The target is a transcriptional regulator from Gammaproteobacteria, or possibly a single domain of one. The site is a long, mostly helical surface, rich in leucines and dotted with charged residues, and the binder is a three-helix miniprotein of 70 residues.

Target sequence: MDTKKYDRALQLEILNALMDADPSPLRKAQEDALIAKFSDYKQFVANAIYLERHGLIEKPFVVVSALSGSVDYVFNATACRLTEKGIDFLIGDEGLSSLLNVLVVRLHADTLEALQEVVNSSALPPEKKKGLLDKLKELPADSIKHLTLQLLTQGVLNLPHAVQLIQKALT

Starting binder: SRRSRRLIRRKILELIIRIDDVGPEDAEELAREALRVRDEPDISPEEREIAEWLAIFFFSVAFRDEIRRQ

The predicted pose of the binder on its target:
């Protein structure tokens, strides 16, 4: 139980299921489909409580004490809802600003690497390749985004054409 | 509309979860899906920017595979 106890994708499954039903409670079929996405019930409980602690959902469980003294978490489909914060997280722009910043860091390096592979795979003279690679390394993330989007929107999977567009943008 | 904005946000979040499990065989389709989301008329500026980053990320996965197979 130590590899992926908390999982952002599974947390989004909880939020999206509640949003689809909102303002109604989850129906039994929706509840069953949601819980089935988790590796076990303990994983579902952990991720739902995580969302509750962050104020994104409310009343996810009824706590039941066994005669043994153990505690069971029974999913409270009738009362479990997104909070206003949870709704705003899913549809508001404020949460996206934080997500955007994280995404830029994660995706920028991979995209830059792809552009560098384009230049390195070209037939250009070595000194020209070095000049382009140096200029690529100096570009801010927004410029890398714009350049790569031009390649994508022109449908460029043609290596010579991609090299031409990179040269034009950088010179 | 609120329903149309919720659908856009859901599509973006579904694309985000694919970042860690995309392979070259899926990447071009996911890039095109991200572009379709970018072009939704009710998309917000921040959603559009995220969709653009997703599109170029998935495109870069497909493109690197194409380069290596040339």
């Amino acid at each position: 139980m130590d590899t992926k106890k908390y999982d952002r994708a599974l947390q989004l499954e909880i939020l999206n299921a509640l949003m689809d039903a909102d303002p109604s409670p989850l129906r039994k079929a929706q509840e069953d489909a949601l819980i089935a996405k988790f590796s076990d019930y303990k994983q579902f409980v952990a991720n739902a409580i995580y969302l509750e602690r962050h104020g994104l959902i409310e009343k996810p469980f009824v706590v039941v004490s066994a005669l043994s003294g153990s505690v069971d978490y029974v999913f409270n489909a009738t009362a479990c809802r997104l909070t206003e914060k949870g709704i705003d997280f899913l549809i508001g722009d404020e949460g996206l600003s934080s997500l955007l910043n994280v995404l830029v860091v994660r995706l920028h390096a991979d995209t830059l690497e792809a552009l560098q592979e384009v230049v390195n795979s070209s037939a250009l003279p070595p000194e020209k390749k070095k000049g382009l690679l140096d200029k690529l390394k100096e570009l801010p993330a927004d410029s890398i985004k714009h350049l790569t989007l031009q390649l994508l929107t022109q449908g460029v999977l043609n290596l010579p054409h991609a090299v031409q567009l990179i040269q034009k943008a950088l010179t | 509309s609120r329903r149309s904005r919720r659908l856009i946000r859901r599509k973006i979040l579904e694309l985000i979860i694919r970042i860690d499990d995309v392979g070259p065989e899926d990447a071009e389709e996911l890039a095109r899906e991200a572009l379709r989301v970018r072009d939704e008329p009710d998309i917000s500026p921040e959603e559009r920017e995220i969709a653009e980053w997703l599109a170029i990320f998935f495109f870069s996965v497909a493109f690197r595979d194409e380069i290596r197979r040339q």

Binder helix 1 runs past the target's M19, I91 and L103, while helix 3 stretches from the target's L96 past K145 to V118. Each step makes two swaps in the running best. All structures and outcomes here are computed predictions, untested at the bench.

## Step 1: I19M and F59Y

In the prediction, I19M and F59Y in the binder weaken binding to the target. Methionine 19 settles against target L103 and L107, which isoleucine only grazes. Tyrosine 59 hydrogen-bonds to the target's V156 backbone but gives up phenylalanine's packing on L151 and L157. A hydroxyl may suit this greasy patch poorly, though either swap could be responsible.

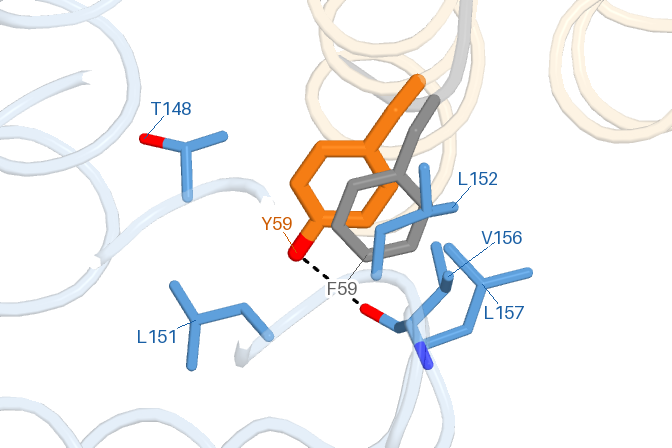
F59Y beside target T148, L151, L152, V156 and L157, with the old side chain gray, the new one orange and target residues blue. Only one of the repeated predictions is pictured each time, with dashes for its possible hydrogen bonds; the text goes by what most predictions agree on, which may be fewer bonds.

## Step 2: I56E and F59Y

The likely effect of I56E with F59Y is that binding gets much weaker. Binder I56 nestles among target T111, K145, T148 and L149, but the variant has no reliable pose from which to read new contacts. Burying a charge there is plausibly costly, even beside a lysine. The starting design stays.

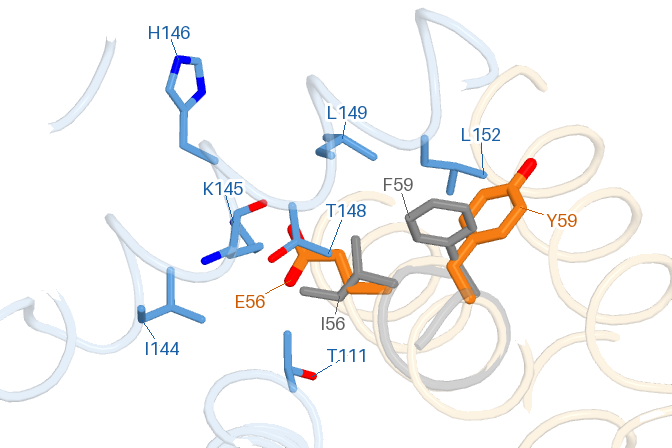
I56E and F59Y, overlaid on the earlier pose, near target T111, K145, T148, L149 and L152.

## Step 3: R6Y and A27G

The R6Y/A27G variant is predicted to be a stronger binder than the running best, and takes its place. Tyrosine 6 keeps arginine's packing on target M19 and I91, adds L90, and trades a hydrogen bond to the M19 backbone for bonds to target N16 and D20. An uncharged side chain may suit this partly oily spot. Position 27 has no lasting target contact either way, but could still contribute.

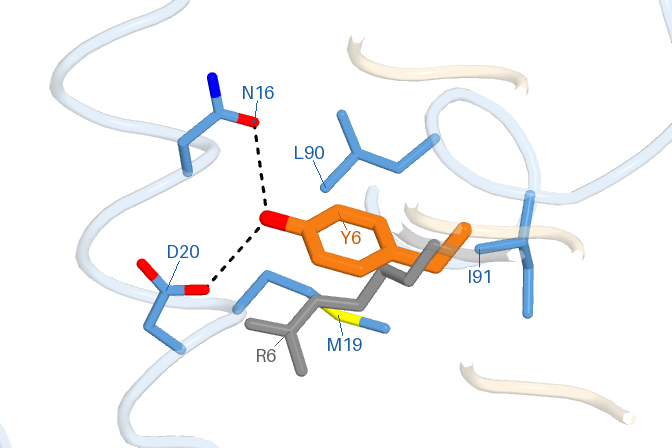
R6Y among target N16, M19, D20, L90 and I91.

## Step 4: Y6L and E28S

As modelled, Y6L and E28S in the binder leave binding about as is. Leucine 6 touches only target I91, and serine 28 loses glutamate's faint contact with target L157. Tyrosine's hydrogen bonds therefore look dispensable. Neither swap is kept.

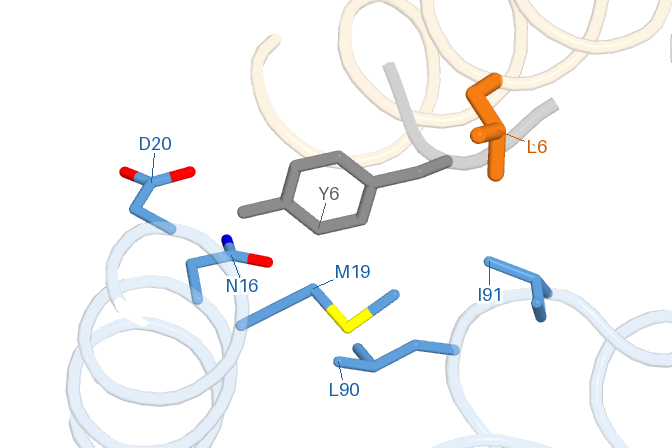
Y6L near target N16, M19, D20, L90 and I91.

## Step 5: E46L and F57G

The expected effect of E46L with F57G is that binding gets much stronger, and both carry forward. Glutamate 46 touches target L96 and hydrogen-bonds to S97, whereas leucine packs against D93, L96, S97 and L100. This probably helps by covering the target's leucines and removing a negative charge near its D93. Glycine 57 surrenders nearly all of phenylalanine's contact with target L107 and D110. Shedding that bulk might ease the fit, so the credit can't be divided.

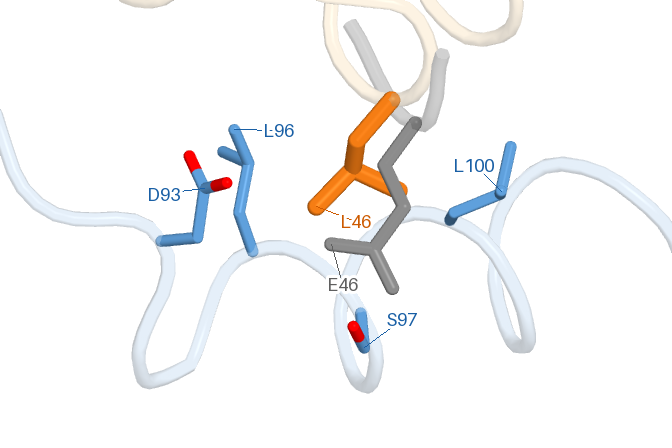
E46L against target D93, L96, S97 and L100.

## Step 6: L46F and Q70F

The L46F/Q70F variant is a weaker binder than the running best, by prediction. Phenylalanine 46 retains target D93 and L100 but loses L96 and S97, suggesting that shape matters as well as greasiness. At the binder's tip, glutamine 70 hydrogen-bonds to the backbone of target L157 and L159, while phenylalanine finds no stable partner. Either loss could explain the drop.

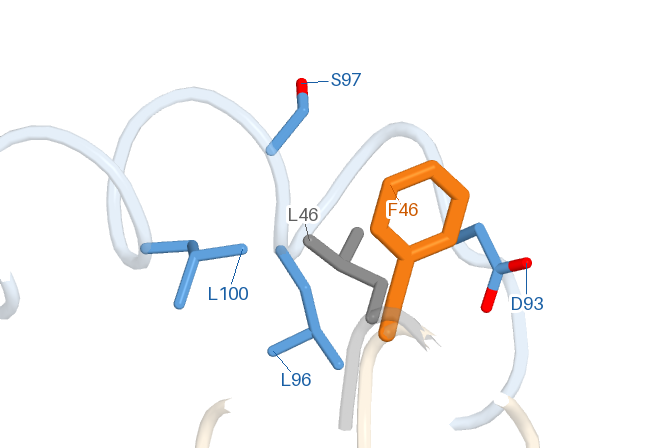
L46F beside target D93, L96, S97 and L100.

## Step 7: Y6M and F59M

Y6M and F59M in the binder are computed to leave binding roughly unchanged, so neither stays. Methionine 6 holds on to target M19 alone. Methionine 59 keeps target L152 and L157 but loses T148 and L151. A flexible, nonpolar chain seems an adequate substitute for either ring.

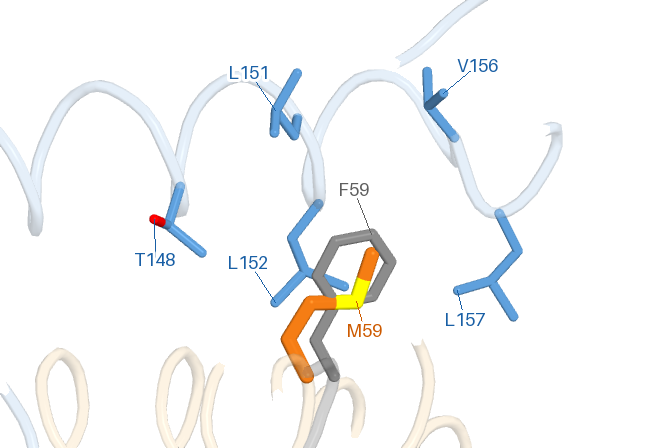
F59M near target T148, L151, L152, V156 and L157.

## Step 8: R9K and I67A

The likely effect of R9K with I67A is that binding gets neither stronger nor weaker. Arginine 9 forms a salt bridge with target D93 and hydrogen-bonds to the backbone of I91 and G92. Lysine drops the bridge but bonds to the backbone of F89, G92 and E94, apparently a fair exchange. Alanine 67 keeps target V118 and lets go of L159. The running best stands.

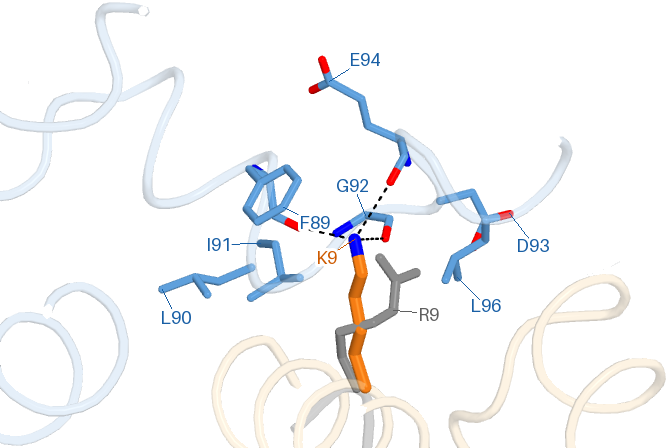
R9K beside target F89, G92, D93, E94 and L96.

## Step 9: R9K and R64K

The R9K/R64K variant is predicted to bind much like the running best, which stays. Lysine 9 finds the same backbone partners again. At position 64, arginine pairs with target E113 and E117, while lysine keeps only the E113 bridge and adds a hydrogen bond to the D110 backbone. Either positive side chain seems to serve at both positions.

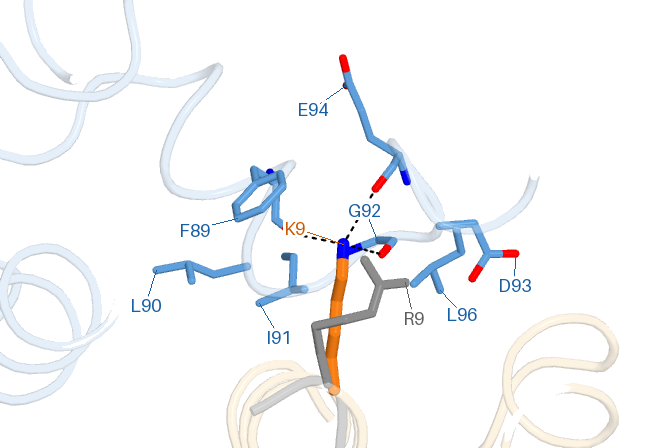
R9K near target F89, L90, G92, E94 and L96.

## Step 10: R9M and E66K

In the model, R9M and E66K in the binder weaken binding. Methionine 9 still rests on target I91, but its side chain can make neither arginine's hydrogen bonds nor its salt bridge. Position 66 packs on target L157 before and after. Since lysine is tolerated at 9, losing the charged hydrogen-bond donor is a reasonable suspect, although the charge reversal at 66 may also matter.

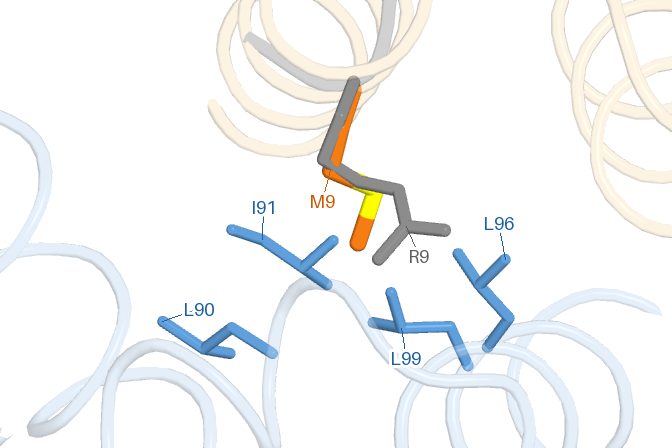
R9M, with the old binder overlaid on the new pose, near target L90, I91, L96 and L99.

## Step 11: D21T and R64K

The expected effect of D21T with R64K is little change in binding. Position 21 lies in a binder loop, with no persistent target contact as either residue. Lysine 64 again pairs with target E113 and releases E117, so one salt bridge seems enough. Neither swap is adopted.

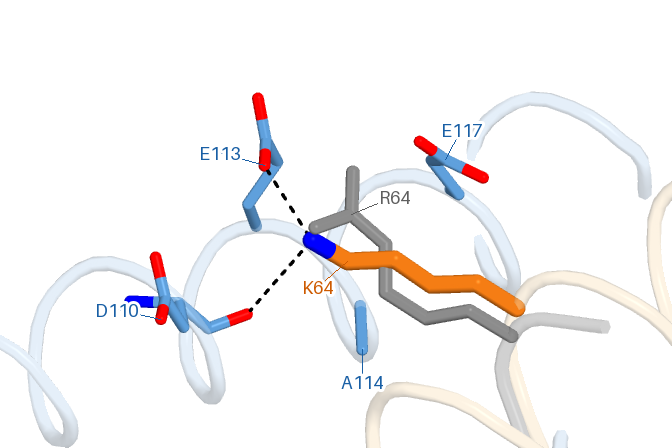
R64K facing target D110, E113, A114 and E117.

## Step 12: R9K and I56A

The R9K/I56A variant is about level with the running best in predicted binding, and is set aside. Lysine 9 repeats its backbone bonds. Alanine 56 still touches target T148 and L149 but no longer reaches T111 or K145. That tolerance suggests the trouble in step 2 lies more in adding glutamate than in losing isoleucine.

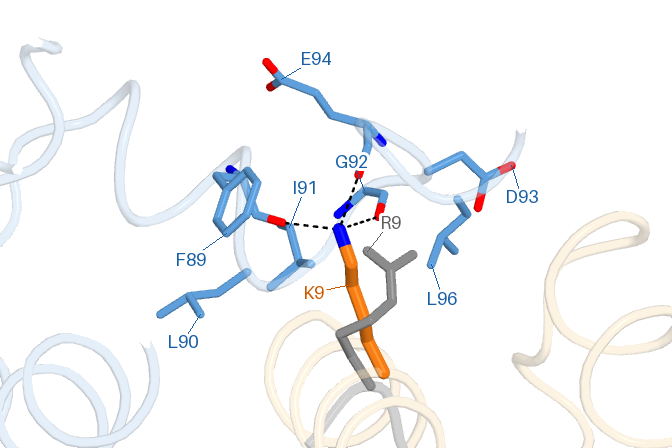
R9K alongside target F89, L90, G92, E94 and L96.

## Step 13: S60A and R64K

S60A and R64K in the binder leave modelled binding about where it is. Alanine 60 loses serine's hydrogen bond to target T111 and only brushes the surface, while lysine 64 keeps its bridge to E113. The serine's bond appears to add little, and the running best is unchanged.

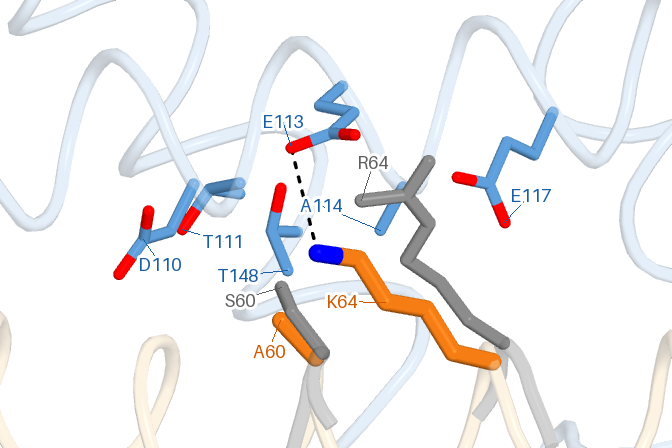
R64K and S60A near target D110, T111, E113, A114 and E117.

## Step 14: F63L and R64K

The likely effect of F63L with R64K is that binding gets stronger, and both are kept. Leucine 63 retains target V118 and L157, giving up phenylalanine's contacts with L151 and A162. Lysine 64 bridges to target E113 and packs on A114 and E117. Nearby, binder E28, E66 and I67 gain packing on target L157, L159 and E117, respectively, so the smaller leucine may let its neighbours settle in. R64K brings no gain in three earlier pairings, which points to F63L, though it is never tried alone.

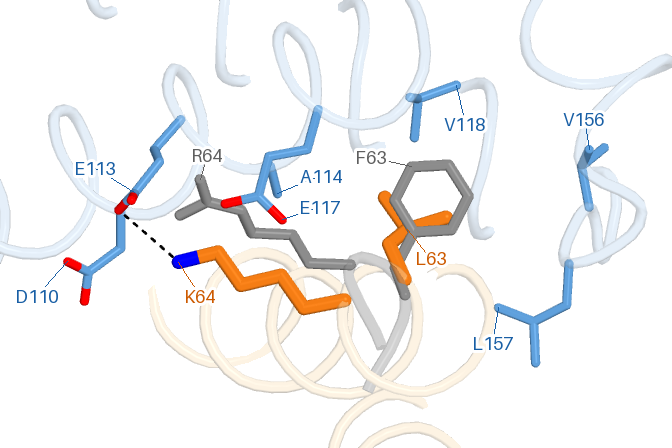
F63L and R64K beside target E113, A114, E117, V118 and L157.

## Step 15: I19M and G57H

The I19M/G57H variant is expected to bind more weakly than the running best, and is dropped. Methionine 19 spreads from target L107 to L103 and R106, while binder I16 loses L103 and the backbone hydrogen bond from position 19 to R106 disappears. Histidine 57 presses on L107, which glycine only skims. Crowding is one possible reading, but neither swap is isolated.

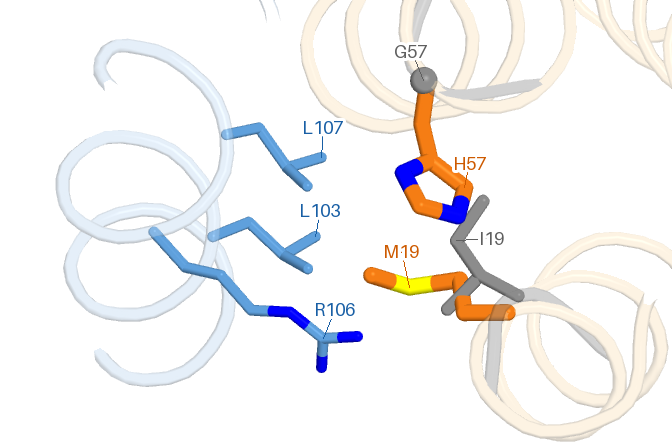
I19M and G57H, with the old binder overlaid on the new pose, near target L103, R106 and L107.

## What this target wants

The overall best comes from step 14 and carries R6Y, A27G, E46L, F57G, F63L and R64K. It is predicted to bind far better than the start, with a confidently modelled interface.

Final binder: SRRSRYLIRRKILELIIRIDDVGPEDGEELAREALRVRDEPDISPLEREIAEWLAIGFFSVALKDEIRRQ

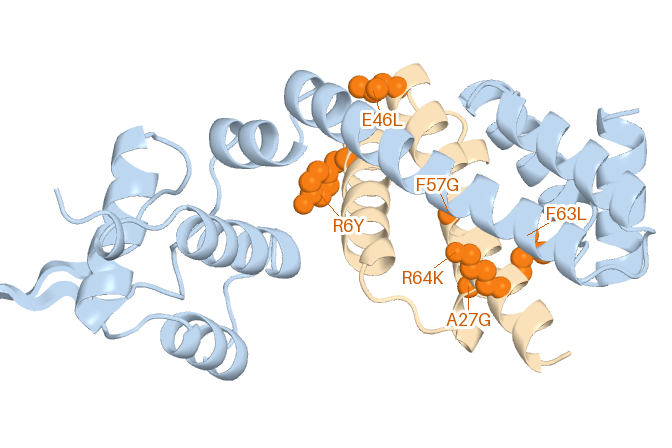
The final complex, with the target pale blue, the binder pale orange and side chains that differ from the start as orange spheres.

The predictions favor a nonpolar face along binder helix 3: leucine at 46 against target L96 and L100, an uncharged residue at 56, phenylalanine or methionine at 59, and leucine at 63 against target V118 and L157. Binder I16, I50 and W53 also pack into the interface, and D20, E49 and E52 form salt bridges, but none of these is varied.

Around that core, the favored binders have tyrosine, leucine or methionine at 6, and arginine or lysine at both 9 and 64, facing the target's backbone near G92 and its acidic E113, respectively. Position 57 does well as glycine.

With the caveat that swaps come in pairs, the predictions argue most against glutamate at 56. They also discourage glutamate at 46, tyrosine at 59, methionine at 9 or 19, and bulky rings at 46, 57 or 70.